# Side-chain substitutions in a minibinder against a DUF4426 protein

The starting design is a 68-residue minibinder that lays three strands and a loop against the DUF4426 domain-containing protein of Sphingobacterium. All structures and outcomes described here are computed by a structural model, so they are plausible predictions that no measurement has confirmed.

Target sequence: MLFLGGGFVKAQSADSLLVVDDIQFDVKEFHVDEPKHELVINLFAISYSKNPREYKMNTFSTQVLDQKKQSHFFSTIQMGNVLVKFEDKQNYLHYLLEEDKPVDIQVVIKDWKKTDKPVMIKLVFESSTEEGEFLEVPISLKK

Starting design: MLRIKLLEAIPYMKGDKLRQFLNFLVTDEDDDTRIINVLHPYKDGVEVGDEYALVINKDMEIKSIDKL

Here is the predicted structure of the unmutated complex.
Amino acid sequence: MLFLGGGFVKAQSADSLLVVDDIQFDVKEFHVDEPKHELVINLFAISYSKNPREYKMNTFSTQVLDQKKQSHFFSTIQMGNVLVKFEDKQNYLHYLLEEDKPVDIQVVIKDWKKTDKPVMIKLVFESSTEEGEFLEVPISLKK
Amino acid sequence: MLRIKLLEAIPYMKGDKLRQFLNFLVTDEDDDTRIINVLHPYKDGVEVGDEYALVINKDMEIKSIDKL
Repeated sequence: MLFLGGGFVKAQSADSLLVVDDIQFDVKEFHVDEPKHELVINLFAISYSKNPREYKMNTFSTQVLDQKKQSHFFSTIQMGNVLVKFEDKQNYLHYLLEEDKPVDIQVVIKDWKKTDKPVMIKLVFESSTEEGEFLEVPISLKK
Repeated sequence: MLRIKLLEAIPYMKGDKLRQFLNFLVTDEDDDTRIINVLHPYKDGVEVGDEYALVINKDMEIKSIDKL
């Protein structure tokens, strides 16, 4: 089963392919927009499911962790052409994912302090197989 | 007054249940626009380009949908 060959596991990508519930998530980049004092995180999601599948993001559970272990809510989440603002108090963002079609996700956090560093974004969405069960996808933010 | 126009309606299967993805353009009183998505049990008679009155809860579930 597992064979202990020296170095063979070390060829694994540091930006390992993260697939959860047949969805690949990948952080494209993140930065602080200094004139606006906003953290901007750009990701994409790709479904590998053969049929269109529901994506039900739990908006308030989707959060960014900083280096001080403080969690931050989004100010806006845009997925494809769909925009959710924090003040909308909308519990979910719904999207229909089609096989092999990347969908952009942008998370913006306003009033981001220049001295803070984002270290992880946790995406939270409903399982495709168990209604009411939510999956958490922690993604490291590294430069 | 909000104006709500159906842009896209895609039927799909979730298990053995037929459901419908509805993509709406919402235009507010200042002519600012926003796109919202709703997943709904299949509803016959929706047409792209038509305007609707919607009641939607915080979970983005349609409580009522009426063609204008």

On the binder's first two strands, Y12, K14 and R19 converge on target E54, while I10, Y12 and F21 cover target L96. The third strand runs past target N81, V82 and H94, and its R34 pairs with target D88. The binder loop of K58, D59 and M60 meets the target between Q90 and H94. Each candidate is built on, and ranked against, the best design so far, called the template.

## I10L/D59A

Binder I10 rests on target L96, while D59 hydrogen-bonds to target N91 and H94 and lies against Y92. With I10L/D59A, predicted affinity falls. L10 only grazes L96, and A59 keeps the Y92 contact but neither hydrogen bond. Either change could account for the loss.

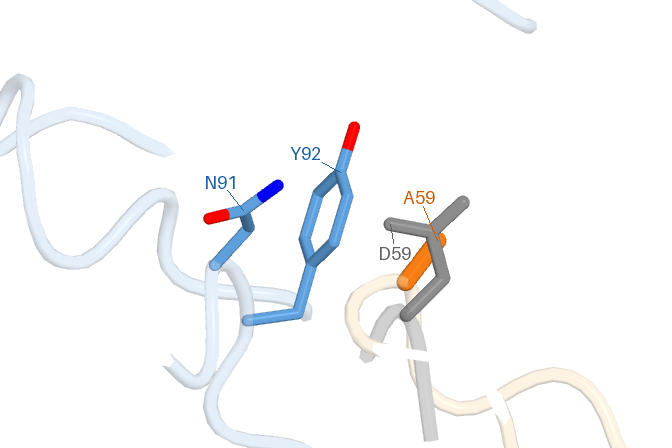
D59A beside target N91 and Y92, with the old side chain gray, the new one orange and target residues blue. Dashes in these pictures mark polar contacts in a single prediction; only those that persist from model to model count as bonds in the text.

## D59L/M60Q

This candidate replaces D59 together with M60, which sits against target Q90 and H94. Predicted binding is much weaker, and the model cannot place the binder reliably. Reversing the loop's polar and hydrophobic pattern probably mismatches the surface opposite.

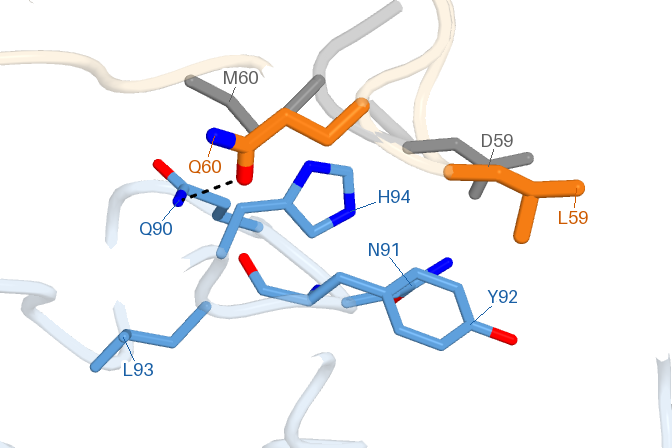
D59L and M60Q with target Q90, N91, Y92, L93 and H94.

## R34G/D59A

Binder R34, which touches target K85 and forms a salt bridge with D88, becomes glycine, and D59 becomes alanine. The result is a large predicted loss, with no dependable bound arrangement. Alanine cannot reproduce the carboxylate's hydrogen bond to target N91, and glycine may loosen the strand.

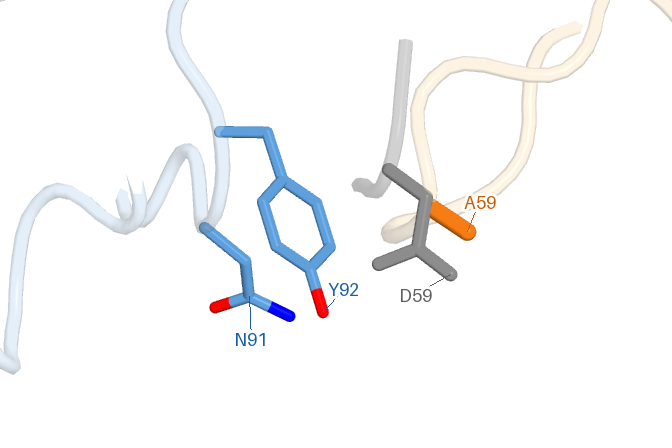
D59A with target N91 and Y92.

## D31G/K58R

Binder D31 has no lasting contact with the target, and K58 bonds to target N91 backbone to backbone. Predicted affinity rises with D31G/K58R, which becomes the template. R58 keeps the backbone bond and also lies against target K89. Arginine's broad guanidinium group may supply useful packing, although a contribution from G31 cannot be excluded.

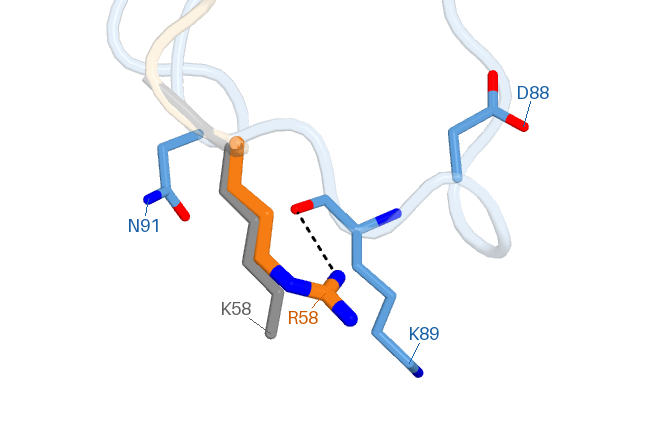
K58R with target D88, K89 and N91.

## R34K/N37Y

In the template, R34 pairs with target D88, and N37 touches target V82 and hydrogen-bonds to the H94 backbone. The R34K/N37Y candidate is less likely to bind, by the model. K34 preserves the salt bridge, whereas Y37 bonds to target N81 instead of H94 and contacts V82 and Y95. The bulky tyrosine is therefore the likelier cause.

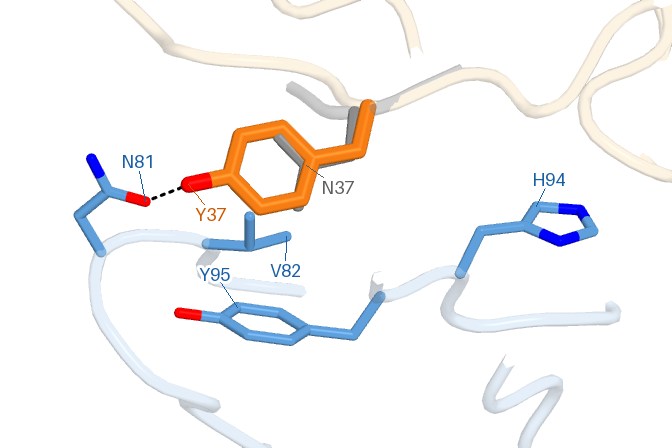
N37Y with target N81, V82, H94 and Y95.

## R34I/R58Y

Two binder arginines are replaced: R34, the partner of target D88, and R58, which meets target K89 and N91. Predicted affinity is lower. I34 makes no persistent contact, while Y58 retains both of its predecessor's. Removing two positive charges may matter, but their effects cannot be separated.

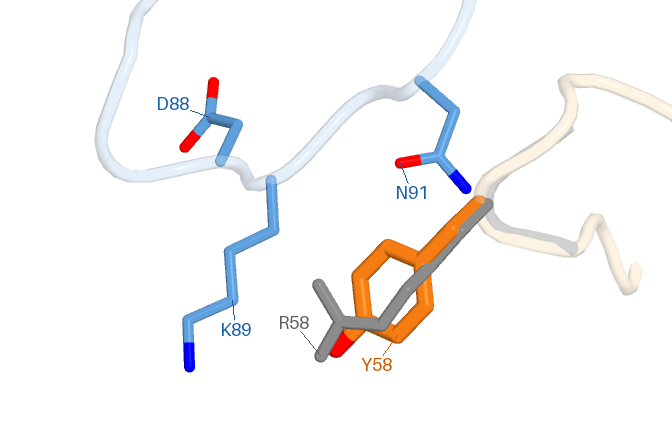
R58Y with target D88, K89 and N91.

## D59L/M60L

Leucines replace D59 and M60, which between them engage target Q90, N91, Y92 and H94. Predicted affinity falls sharply, and the model settles on no reliable complex. Since position 60 stays hydrophobic this time, suspicion rests mainly on the loss of the polar aspartate.

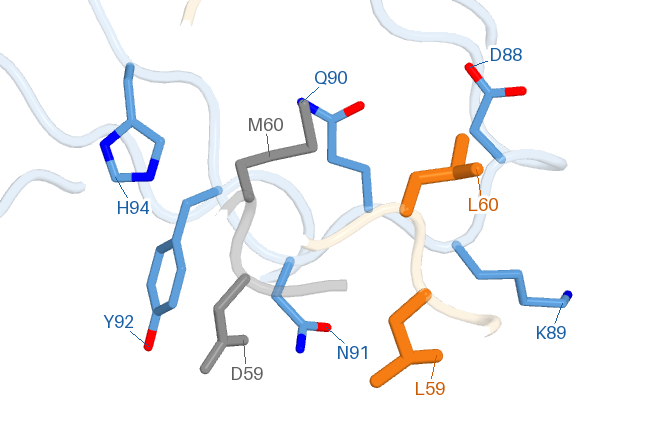
D59L/M60L laid onto the template's pose, with target D88 to Y92 and H94.

## Y12Q/R58K

Binder Y12 hydrogen-bonds to target E54 and covers E54 and L96, while R58 leans on target K89. Y12Q/R58K brings a large predicted loss. Q12 still touches L96 but bonds to the target P52 backbone, and K58 loses K89. The salt bridge from binder R19 to E54 also disappears, as does packing there by K14 and L39, suggesting that tyrosine organizes this cluster.

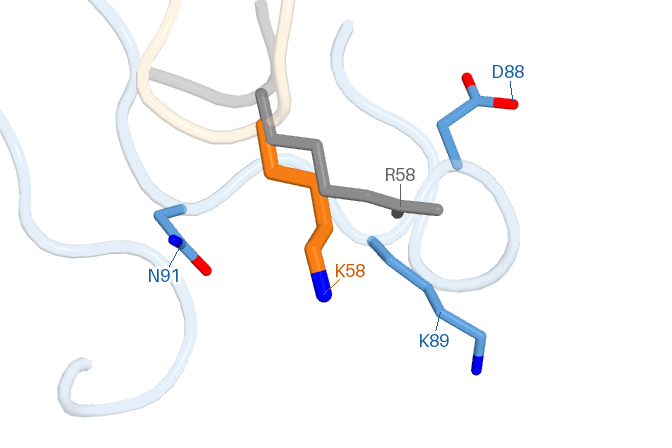
R58K with target D88, K89 and N91.

## Y12W/R58A

The same two binder residues, facing target E54 and K89, now become tryptophan and alanine. Predicted binding is weaker. W12 contacts E54 without the hydrogen bond and leaves target L96, A58 keeps only its backbone bond, and binder R19 again loses its salt bridge. An aromatic ring alone seems not to replace tyrosine, though the shortened side chain at 58 may share the cost.

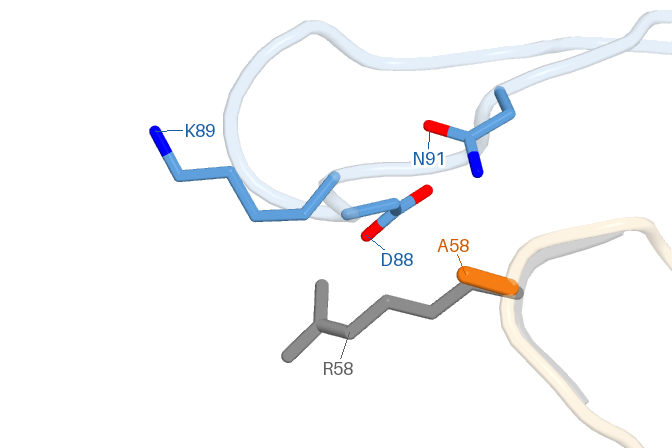
R58A with target D88, K89 and N91.

## I10K/F21L

Binder I10 touches target L96, and F21 spans target Y95 and L96. I10K/F21L yields a predicted gain, and both substitutions are carried forward. K10 forms a salt bridge with target E98, while the smaller L21 maintains contact with L96. Position 10 plausibly contributes more as a charge partner, since other binder residues still cover that leucine.

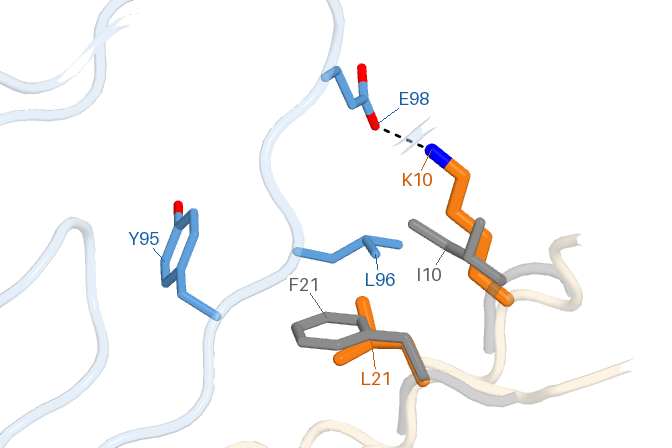
I10K and F21L with target Y95, L96 and E98.

## K10E/R58K

This candidate reverses the charge of K10, the partner of target E98, and returns R58, beside target K89, to lysine. Predicted affinity is far lower. E10 places a negative charge near E98, and K58 packs against target N91 instead of K89. Repulsion is a likely cause, perhaps compounded by the loop change.

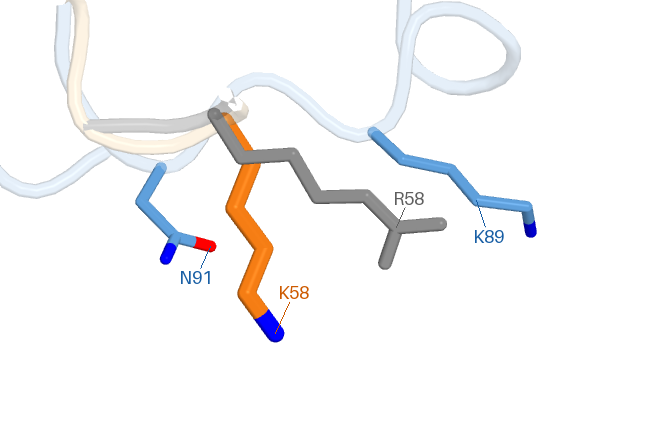
R58K with target K89 and N91.

## K14Y/R34S

Binder K14 forms a salt bridge with target E54, and R34 now engages target L83, D88 and Q90. With K14Y/R34S, the design is much less likely to bind, by the model. No trustworthy placement emerges, so new contacts are unknown, but a neutral tyrosine would forfeit the charge pairing with E54.

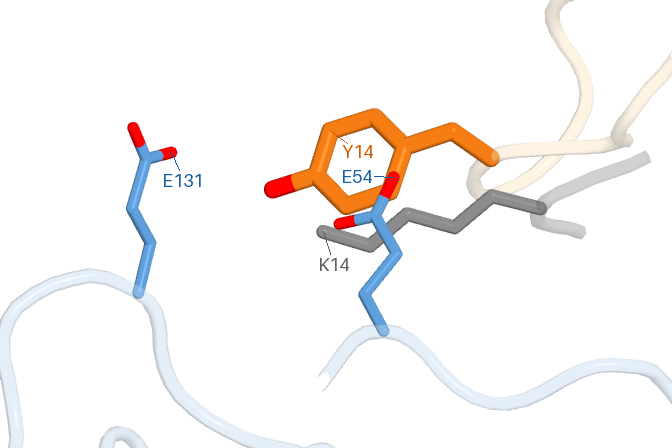
K14Y laid onto the template's pose, with target E54 and E131.

## I36R/R58G

Binder I36 only brushes target V82, whereas R58 contacts target K89 and N91. I36R/R58G causes a steep fall in predicted affinity and leaves the binder's position uncertain. Arginine may disturb the strand's packing, and glycine may make the loop too flexible to pair with N91.

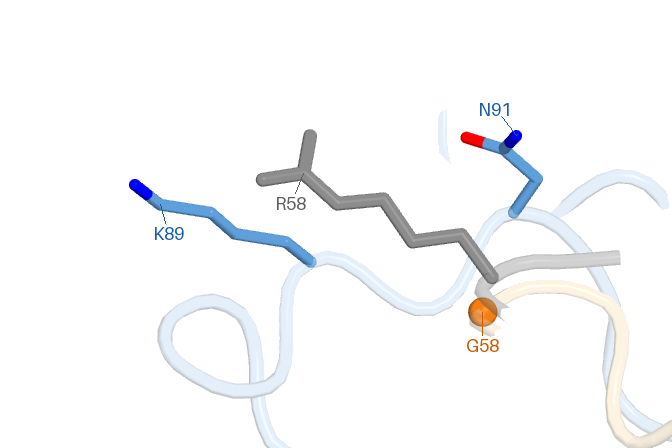
R58G with target K89 and N91.

## R34P

Here the only change is to R34, which bonds to target L83, D88 and Q90. Predicted affinity is essentially unchanged, and the template is retained. P34 makes just a glancing contact with L83. The arginine's interactions thus appear dispensable, unless proline's rigidity compensates, and the earlier paired losses cannot simply be assigned to them.

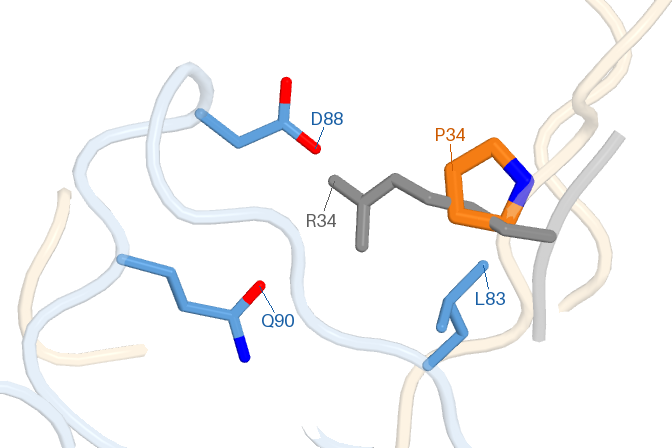
R34P with target L83, D88 and Q90.

## I4V

Binder I4, on the first strand, has no stable contact with the target. Shortening it to valine gives a large predicted gain and a new template. V4 likewise stays out of the interface, although binder L39 now touches target K56 and R19 approaches that like charge. The contacts do not explain the gain, which may reflect packing within the binder.

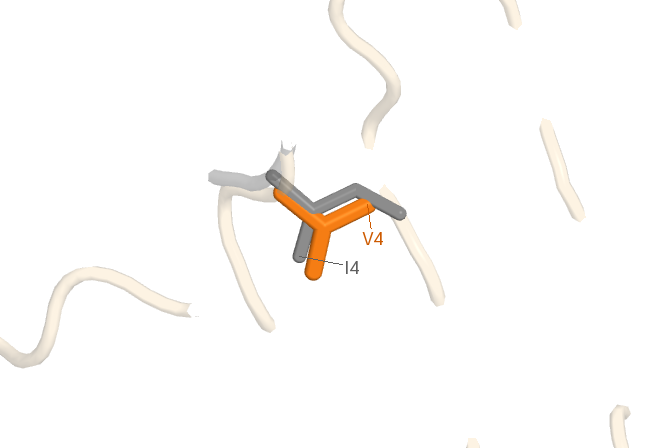
I4V, with no target residue close enough to be drawn.

## K14R/I35L

Binder K14 pairs with target E54, while I35 touches target N81 and shares a backbone hydrogen bond with L83. Predicted binding weakens with K14R/I35L. Both new residues preserve these contacts, though binder R34 loses its bond to target Q90. The cause is unclear; leucine may suit the strand less well than β-branched isoleucine.

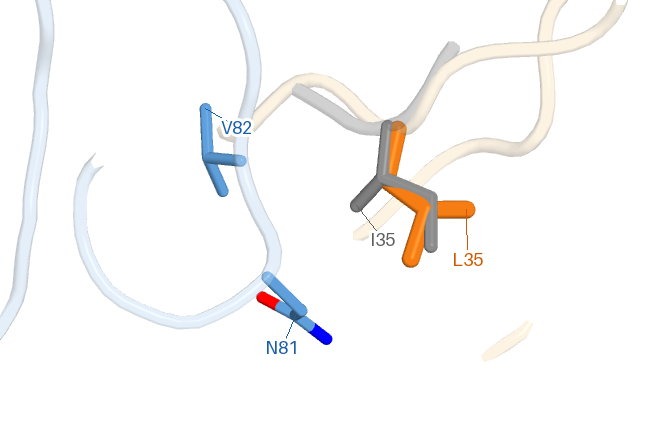
I35L with target N81 and V82.

## I36N/D59Q

Binder I36 skims target V82, L83 and Q90, and D59 hydrogen-bonds to target N91. Predicted affinity is much lower for I36N/D59Q. N36 bonds to the target N81 backbone, while Q59 contacts target Y92 and H94 but misses N91. That bond may require the shorter, charged aspartate, and a polar residue at 36 may also unsettle the fold.

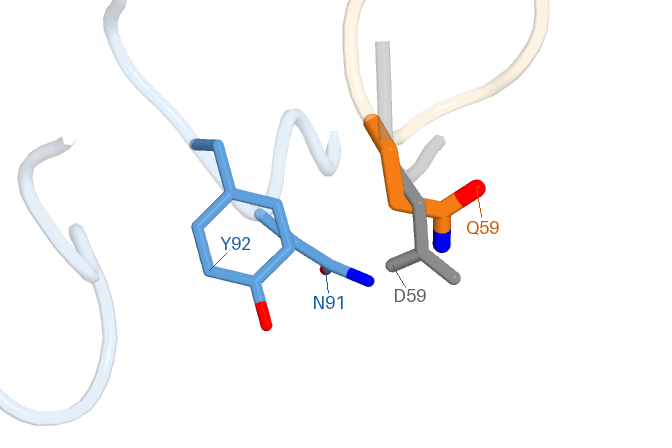
D59Q with target N91 and Y92.

## L39F/K43I

Binder L39 lies against target E54, K56 and H94, and K43 makes no sustained contact. L39F/K43I leaves predicted affinity about level, so neither substitution is kept. F39 gains target Y55, Y95 and L96 but gives up K56, and I43 remains unengaged. Broader contact apparently brings no net benefit here.

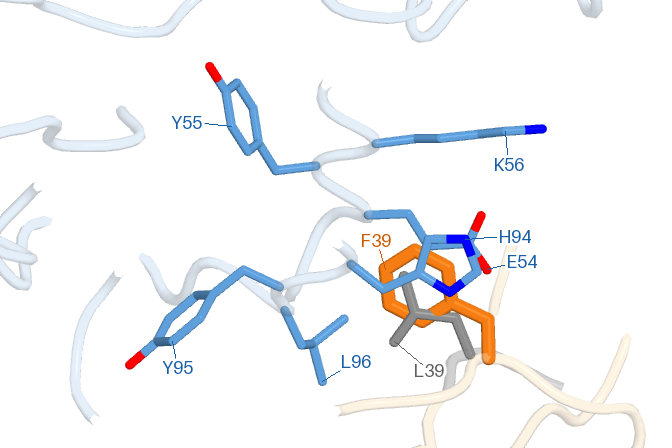
L39F with target E54, Y55, K56, H94, Y95 and L96.

## I4V/I10K/F21L/D31G/K58R

The highest-ranked design in the series combines these five substitutions. Its interface is modelled with confidence, and its predicted binding is far stronger than that of the starting design.

Final design: MLRVKLLEAKPYMKGDKLRQLLNFLVTDEDGDTRIINVLHPYKDGVEVGDEYALVINRDMEIKSIDKL

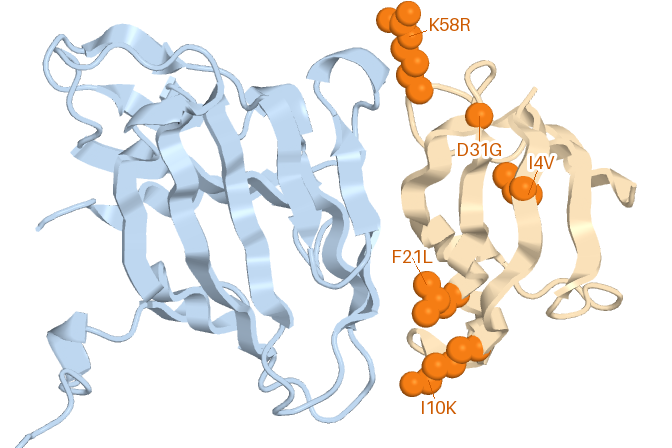
The whole final complex, with the target pale blue, the binder pale orange and side chains that differ from the start as orange spheres.

The predictions favor a binder that meets the target's acidic residues with positive charge: lysine at 10 for target E98, and K14 and R19 around target E54, supported by a hydrogen-bonding tyrosine at 12. Leucine at 21 suffices to cover target L96. On the third strand they favor isoleucines at 35 and 36, a compact asparagine at 37, and leucine or phenylalanine at 39, while 34 accepts arginine or proline. In the loop, they prefer arginine at 58 against target K89, aspartate at 59 for target N91, and methionine at 60. Away from the interface, valine at 4 is the only predicted gain isolated to one substitution, since most other preferences rest on paired changes.

The model disfavors candidates that put an acid opposite target E98, disturb the cluster around target E54, make binder position 36 polar, or replace binder R58 or D59.